Researcher: The target is the ATP-dependent Clp protease adaptor ClpS from Saprospiraceae: MSTFSFSSYESEEVLLDETTTIDQQELIVYNDDHNTFEWVINCFVDVLRHTQEQAEQLSYMIHFTGKASVKIGSYIMLKPFKEALTDKGLSVVIS

The starting binder is an antibody Fv, with each chain numbered sequentially: VH: EVQLVQSGAEVKKPGASVKVSCKASGYTSTNDYMHWVRQAPGQGLEWMGRIYIGNGNTNYAQKFQGRVTMTRDTSISTAYMELSRLRSDDTAVYYCARKLAEYWGQGTLVTVSS VL: QSVLTQPPSVSEAPRQRVTISCSGSSSIFGRFSIHWYQQLPGKAPKLLIYYYNNRLAGVSDRFSGSKSGTSASLAISGLQSEDEADYYCAALQSSLSDVVFGGGTKLTVL

The two are predicted to dock like this:
Amino acid sequence: MSTFSFSSYESEEVLLDETTTIDQQELIVYNDDHNTFEWVINCFVDVLRHTQEQAEQLSYMIHFTGKASVKIGSYIMLKPFKEALTDKGLSVVIS
Amino acid sequence: EVQLVQSGAEVKKPGASVKVSCKASGYTSTNDYMHWVRQAPGQGLEWMGRIYIGNGNTNYAQKFQGRVTMTRDTSISTAYMELSRLRSDDTAVYYCARKLAEYWGQGTLVTVSS
Amino acid sequence: QSVLTQPPSVSEAPRQRVTISCSGSSSIFGRFSIHWYQQLPGKAPKLLIYYYNNRLAGVSDRFSGSKSGTSASLAISGLQSEDEADYYCAALQSSLSDVVFGGGTKLTVL
Repeated sequence: MSTFSFSSYESEEVLLDETTTIDQQELIVYNDDHNTFEWVINCFVDVLRHTQEQAEQLSYMIHFTGKASVKIGSYIMLKPFKEALTDKGLSVVIS
Repeated sequence: EVQLVQSGAEVKKPGASVKVSCKASGYTSTNDYMHWVRQAPGQGLEWMGRIYIGNGNTNYAQKFQGRVTMTRDTSISTAYMELSRLRSDDTAVYYCARKLAEYWGQGTLVTVSS
Repeated sequence: QSVLTQPPSVSEAPRQRVTISCSGSSSIFGRFSIHWYQQLPGKAPKLLIYYYNNRLAGVSDRFSGSKSGTSASLAISGLQSEDEADYYCAALQSSLSDVVFGGGTKLTVL
């Protein structure tokens, strides 16, 4: 609601997205020379918990446009995803 | 920017072979497919196959298996499609296309007539 | 016979909306995805819509795609004379190892 008090049970959920908006970064995957479509799709499902359809769509976007933003969030939130995808051989940056 | 420039039109007799080239410029990655698609006069698009530029691995449409060979020479950024044992119904415009996206060659007319 | 079935032609008046269908077997729609190409007269084809409903950069929002069961559709709203072209659906396997074009649909703007 509009009131933020120390005793409010809605304080965490009601917090405006102002900090997340300021901290919004993108996890970007680039097309690469080594990975099959199936591997990239499986990485997105396993690491990012995308649906099969979302992972396919993003993999086609990477193929046709060279890159795609696959997740948005703060650096701290994105870093473990970047590291996991990089360990699986994908070309990944946070920007 | 990517440009695909194909070799010029060819006239062949039945039984001969034709080899069409497709030279890429602005081409920076070998993690890329080159597709070959043909279109007979007044007809639709027909996928013939593709080659992975990185390692030369190919996949051909079943209709062309045994008659088509796709190769590439990465040192000159050029892909090739060779079709053998030509017959009159092979008369078509032959296109190369990168990723089947907006990057298509201009087409090469191959006419097969006695 | 094409694995993907499109109407051979469609026509509609300027500023109206037209829909072009693309249908196939459940095995195609379970393993392949549908993409849409425009071929203007005398030109090479160009990709408009990838993976059912994603417009490629630079493609007008008058073009949209959708999927229902074993059918996909391309819709063009606000028809203009420059939309007169042949339109192809294509089934692409996720590996790009196998590709099938539909028979094509000639669009006439009356």

Where does it sit?

Modeller: On a mostly helical surface of the target. Phe37, Tyr60, Met61, His63 and Phe64 form a largely aromatic patch, bordered by the polar Glu53, Glu56, Gln57 and Thr65, while Asp33 lies in a loop. The structures are computed, and every effect on binding comes from calculation rather than experiment.

Researcher: Light Tyr51, in CDR-L2, hydrogen-bonds to the target's Glu56 and lies against Glu56, Gln57 and Tyr60. What does isoleucine in place of Tyr51 do?

Modeller: It is predicted to diminish binding, and the variant has no reliable placement on the target. Isoleucine keeps hydrophobic character but lacks the flat ring and hydroxyl, which probably suit this partly polar edge.

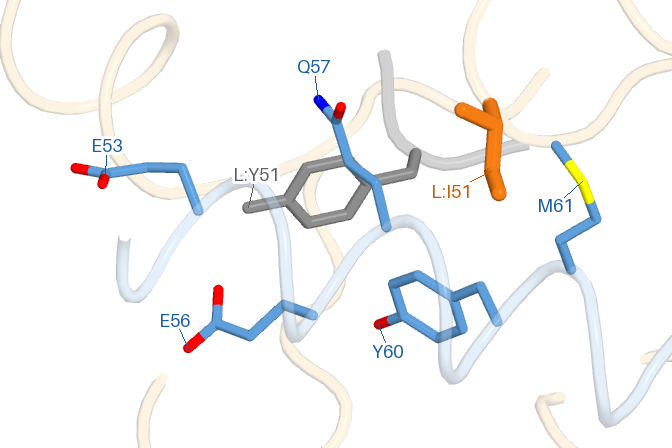
Isoleucine in place of light Tyr51 near Glu56, Gln57 and Tyr60, with the old side chain gray, the new one orange and the target's residues blue. Each close-up shows one of several predicted models, with close polar atoms joined by dashes; the text goes by what most predictions agree on, which may be fewer bonds.

Researcher: Light Leu96, in CDR-L3, touches the target's Phe37. How about phenylalanine in place of Leu96?

Modeller: The swap is predicted to be tolerated, with about the same outcome as the start. The ring reaches the target's Tyr60 as well as Phe37, but the added contact brings no clear benefit, so leucine stays.

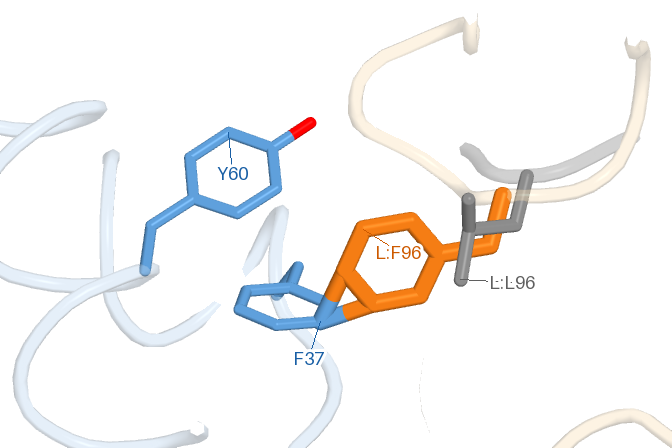
Phenylalanine in place of light Leu96 beside the target's Phe37 and Tyr60, with the old binder laid onto the new pose.

Researcher: And asparagine in place of light Tyr51, the ring beside the target's Glu56, Gln57 and Tyr60?

Modeller: That is a predicted loss, with the binding geometry left uncertain. Asparagine can form hydrogen bonds, but it is much shorter. Taken with isoleucine, this suggests that neither polarity nor hydrophobicity alone replaces tyrosine's reach and broad face.

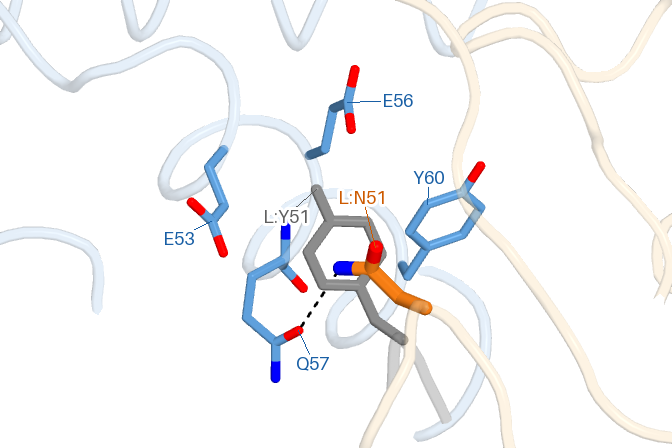
Asparagine in place of light Tyr51, with the target's Glu53, Glu56, Gln57 and Tyr60.

Researcher: Light Tyr50 is a framework residue resting on the target's Tyr60, Met61 and Phe64. What happens with methionine in place of Tyr50?

Modeller: The calculation disfavors it and yields no dependable pose. Methionine often sits well against aromatic rings, but a thin, flexible chain probably covers this patch less well than a rigid ring.

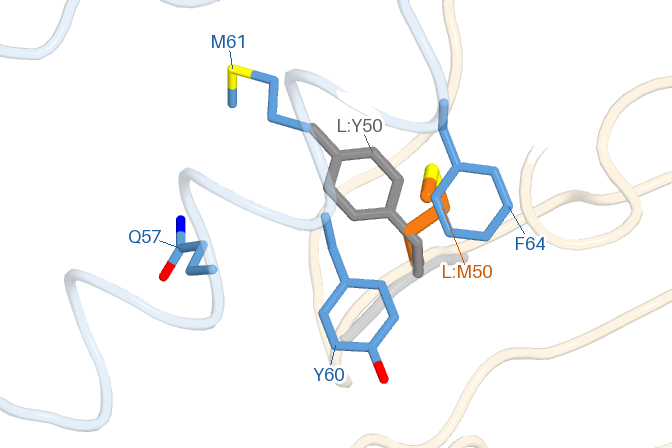
Methionine in place of light Tyr50 near the target's Tyr60, Met61 and Phe64, with the variant laid onto the earlier design's pose.

Researcher: Heavy Leu100, in CDR-H3, only grazes the target's Phe64. What about glycine in place of Leu100?

Modeller: It is predicted to be damaging, and how the variant docks is unclear. Leucine's slight contact hardly explains that. Removing the side chain may leave a gap or make the loop too flexible.

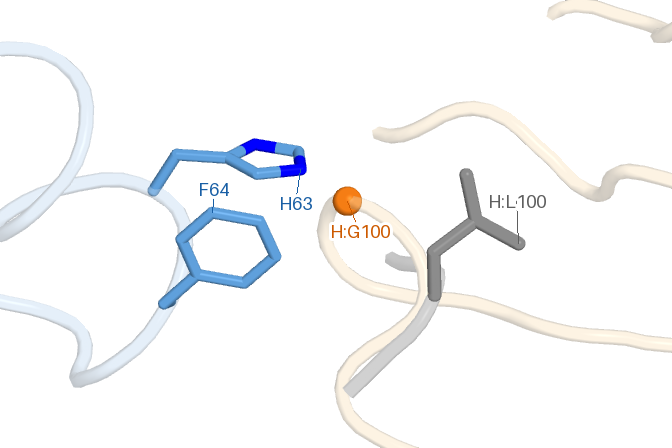
Glycine in place of heavy Leu100 near the target's His63 and Phe64, with the variant laid onto the earlier design's pose.

Researcher: In CDR-H1, heavy Ser29 hydrogen-bonds to the target's Asp33. How does asparagine in place of Ser29 fare?

Modeller: The result is a predicted loss, without a trustworthy structure of the complex. Both side chains are polar, but the bulkier amide may not fit where a short hydroxyl meets the target's loop.

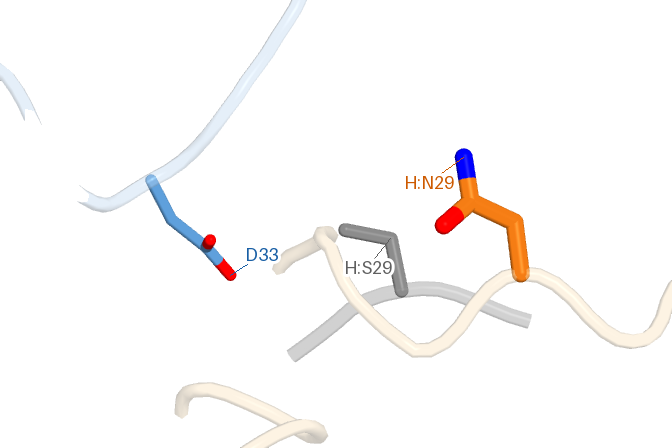
Asparagine in place of heavy Ser29, beside the target's Asp33.

Researcher: Take valine in place of heavy Leu100, which just brushes the target's Phe64.

Modeller: Predicted binding is essentially unchanged. Valine touches the target's Phe37, Tyr60 and Phe64, while heavy Glu102 gains a hydrogen bond to His63 and contact with Phe64. Against that, heavy Ala101 leaves Phe64, light Tyr50 leaves Met61, and light Gln93 loses its backbone hydrogen bond to Tyr60. These changes may cancel out, and the start remains the best design so far.

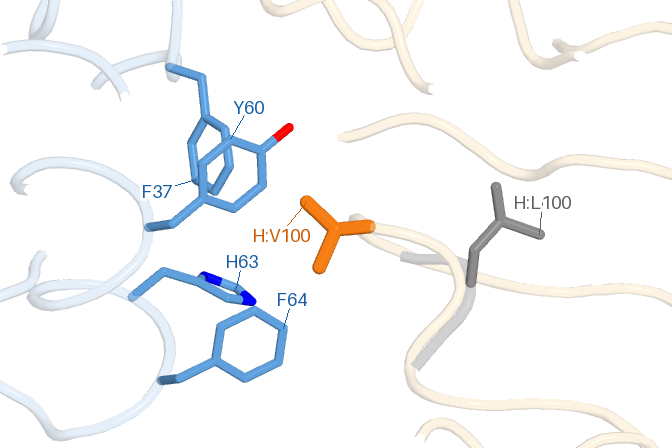
Valine in place of heavy Leu100 among the target's Phe37, Tyr60, His63 and Phe64, with the old binder laid onto the new pose.

Researcher: Heavy Lys99, also in CDR-H3, leans on the target's His63. What does glutamate in place of Lys99 do?

Modeller: This swap is predicted to diminish binding, and no pose emerges with confidence. It shortens the hydrocarbon stretch that can lie along the histidine, and it reverses the charge facing an acidic target. Either could be responsible.

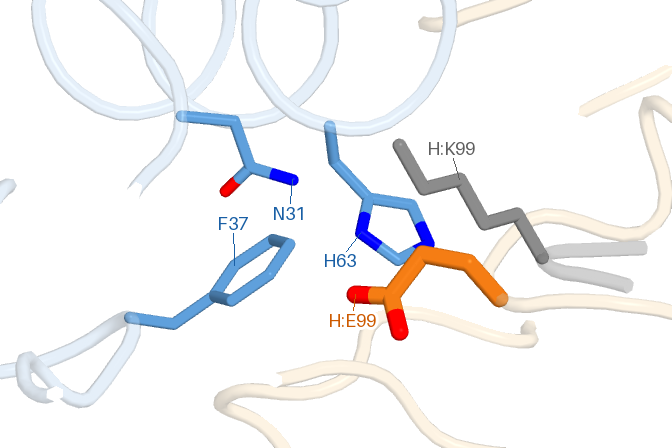
Glutamate in place of heavy Lys99 near the target's Asn31, Phe37 and His63, with the variant laid onto the earlier design's pose.

Researcher: What about aspartate in place of light Tyr50, against the target's Tyr60, Met61 and Phe64?

Modeller: It is disfavored by the calculation, which cannot place the variant reliably. A short carboxylate offers little surface to these hydrophobic neighbours, and burying its charge without a partner is probably costly.

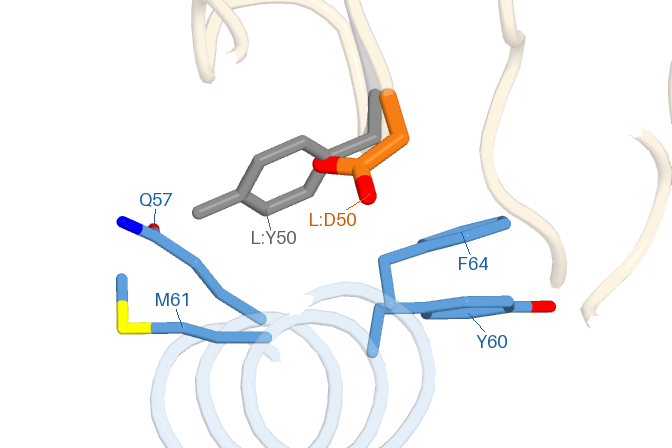
Aspartate in place of light Tyr50 near the target's Tyr60, Met61 and Phe64, with the variant laid onto the earlier design's pose.

Researcher: And tyrosine in place of heavy Leu100, with its glancing contact on the target's Phe64?

Modeller: It is predicted to be tolerated, without a clear gain, so it is not kept. The ring meets the target's Phe37 and His63, and heavy Glu102 takes over from heavy Ala101 at Phe64. As with valine, light Tyr50 loses Met61 and light Gln93 loses its bond to Tyr60. This again looks like an even trade.

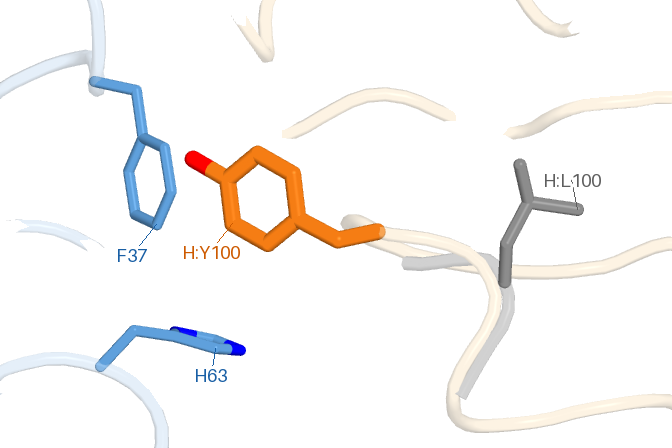
Tyrosine in place of heavy Leu100 beside the target's Phe37 and His63, with the old binder laid onto the new pose.

Researcher: Light Leu92, in CDR-L3, touches the target's Tyr60 and hydrogen-bonds to it through its own backbone. What about glutamate in place of Leu92?

Modeller: That is predicted to be damaging, and the pose becomes doubtful. Glutamate has the same backbone groups, so the likelier problem is a charge where a nonpolar side chain sits beside an aromatic ring.

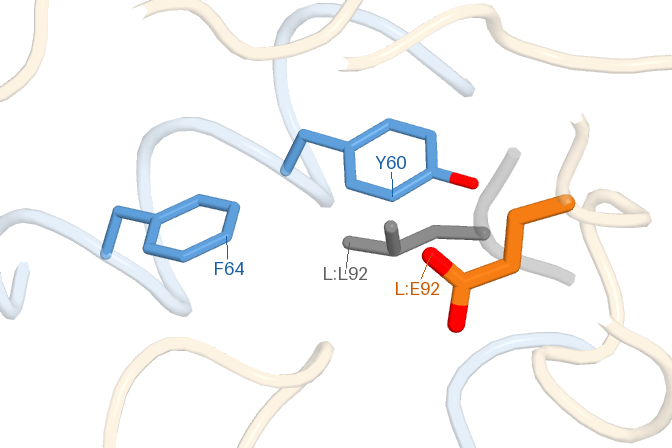
Glutamate in place of light Leu92, with the target's Tyr60 and Phe64.

Researcher: How does phenylalanine in place of heavy Leu100 compare, given that the leucine scarcely reaches the target's Phe64?

Modeller: It brings a large predicted gain and becomes the best design so far. The pose shifts, and the ring nestles among the target's Phe37, Tyr60, His63 and Phe64. The surrounding changes match those with valine: heavy Glu102 engages His63 and Phe64, while the contacts of heavy Ala101 with Phe64, light Tyr50 with Met61 and light Gln93 with Tyr60 disappear. That points to the ring itself. It probably fills an aromatic pocket for which valine is too small and in which tyrosine's hydroxyl is awkward.

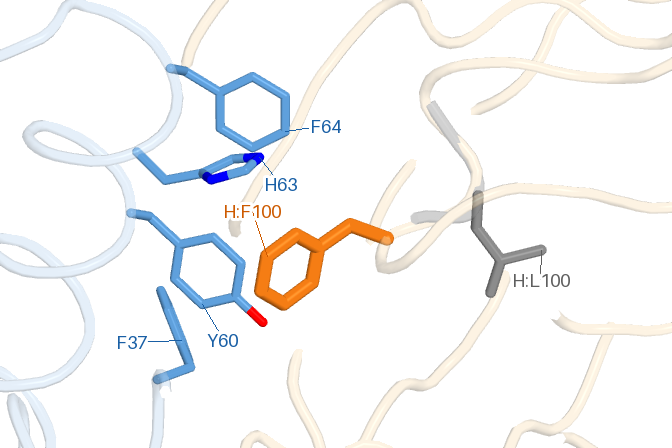
Phenylalanine in place of heavy Leu100 among the target's Phe37, Tyr60, His63 and Phe64, with the old binder laid onto the new pose.

Researcher: With heavy Phe100 carried forward, light Tyr50 touches the target's Tyr60 and Phe64. What does tryptophan in place of Tyr50 do?

Modeller: It is predicted to boost binding, so it joins heavy Phe100 in the best design so far. Tryptophan keeps those contacts and regains the target's Met61, although light Tyr51 loses its hydrogen bond to Glu56. Considering methionine and aspartate too, this position seems to reward a broad aromatic face. It also appears that light Tyr51 can do without that particular bond.

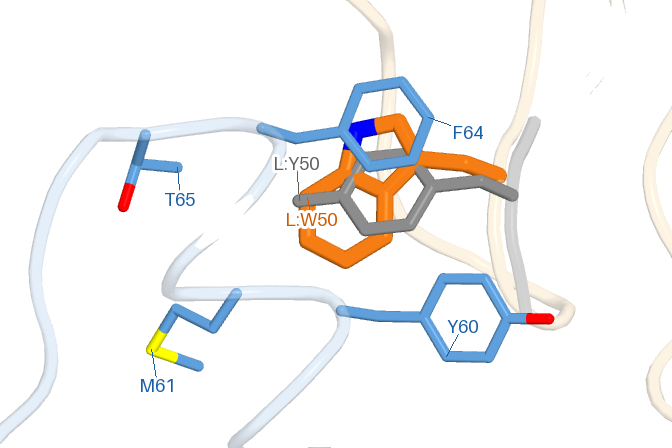
Tryptophan in place of light Tyr50, with the target's Tyr60, Met61, Phe64 and Thr65.

Researcher: Heavy Phe100 sits among the target's Phe37, Tyr60, His63 and Phe64. What about histidine in place of Phe100?

Modeller: The predicted loss is large, so phenylalanine stays. Histidine holds on to the target's Phe37 and His63 but no longer reaches Tyr60 or Phe64, and heavy Glu102 loses its hydrogen bond to His63. Tyrosine has the same partial reach here, which suggests that the pocket prefers a wholly nonpolar ring.

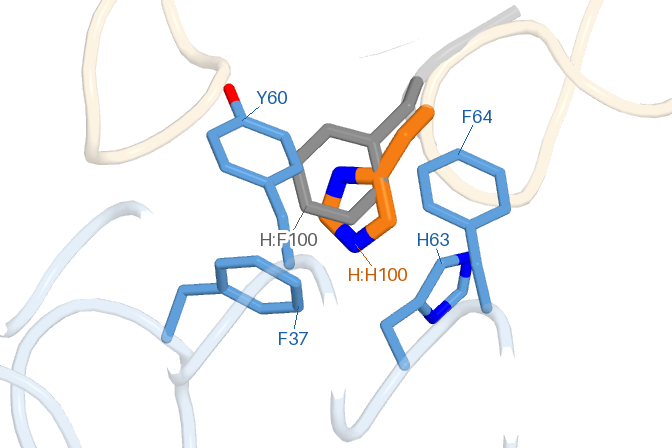
Histidine in place of heavy Phe100, with the target's Phe37, Tyr60, His63 and Phe64.

Researcher: In the best design so far, light Leu92 makes only faint contact with the target's Tyr60. What happens with phenylalanine in place of Leu92?

Modeller: It is predicted to be advantageous and is kept. The ring itself still only skims the target's Tyr60, so direct contact does not explain the gain. Elsewhere, light Trp50 reaches Thr65, light Lys67 forms a salt bridge with Glu53, and light Ser33 loses its hydrogen bond to Tyr60. The larger nonpolar side chain may subtly adjust how the light chain sits.

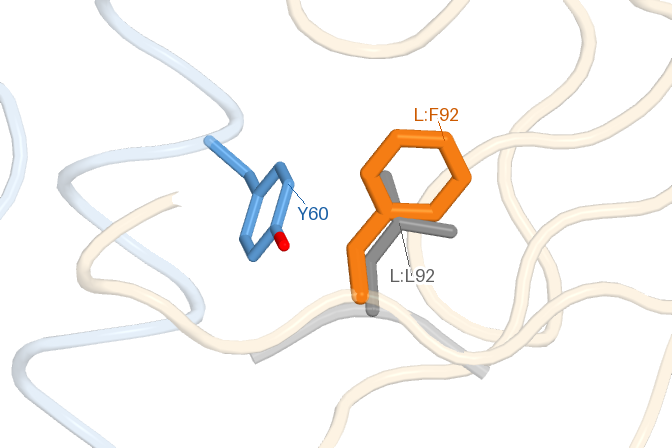
Phenylalanine in place of light Leu92, beside the target's Tyr60.

Researcher: Which design comes out best overall?

Modeller: The one combining heavy Phe100, light Trp50 and light Phe92. It shows a large predicted gain over the start and has a confidently modelled interface. Its sequence is: VH: EVQLVQSGAEVKKPGASVKVSCKASGYTSTNDYMHWVRQAPGQGLEWMGRIYIGNGNTNYAQKFQGRVTMTRDTSISTAYMELSRLRSDDTAVYYCARKFAEYWGQGTLVTVSS VL: QSVLTQPPSVSEAPRQRVTISCSGSSSIFGRFSIHWYQQLPGKAPKLLIWYYNNRLAGVSDRFSGSKSGTSASLAISGLQSEDEADYYCAAFQSSLSDVVFGGGTKLTVL

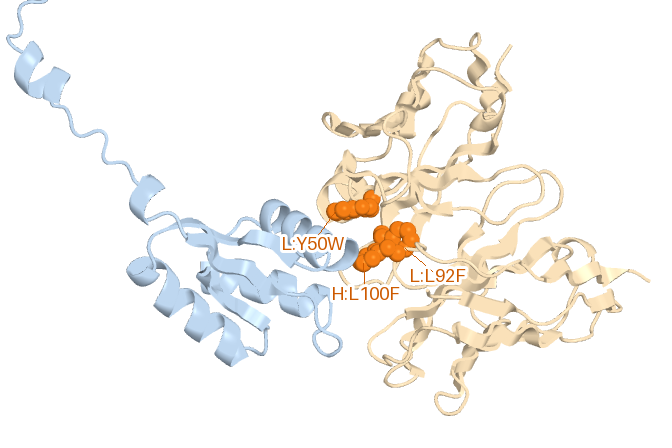
The whole final complex, with the target pale blue, the binder pale orange and the side chains that differ from the start as orange spheres.

Researcher: What does this target want from a binder?

Modeller: The predictions favor rings against its aromatic patch. Heavy position 100 does best with phenylalanine, among the target's Phe37, Tyr60, His63 and Phe64. Light position 50 does best with tryptophan, across Tyr60, Met61, Phe64 and Thr65. Light position 51 favors tyrosine along Glu56, Gln57 and Tyr60, and light position 92 favors a large nonpolar side chain, perhaps indirectly.

Around that core, the modelled interface uses heavy Ser29 and heavy Asn31 at the target's Asp33, heavy Lys99 and heavy Glu102 at His63, and light Lys67 at Glu53. Of those, only the serine and Lys99 are probed by swaps, and the predictions favor keeping both.

The calculations argue against acidic side chains at light 50, light 92 and heavy 99, and against giving up the rings at light 50 and 51. At heavy 100, glycine is disfavored, and valine, tyrosine and histidine all fall short of phenylalanine's predicted benefit.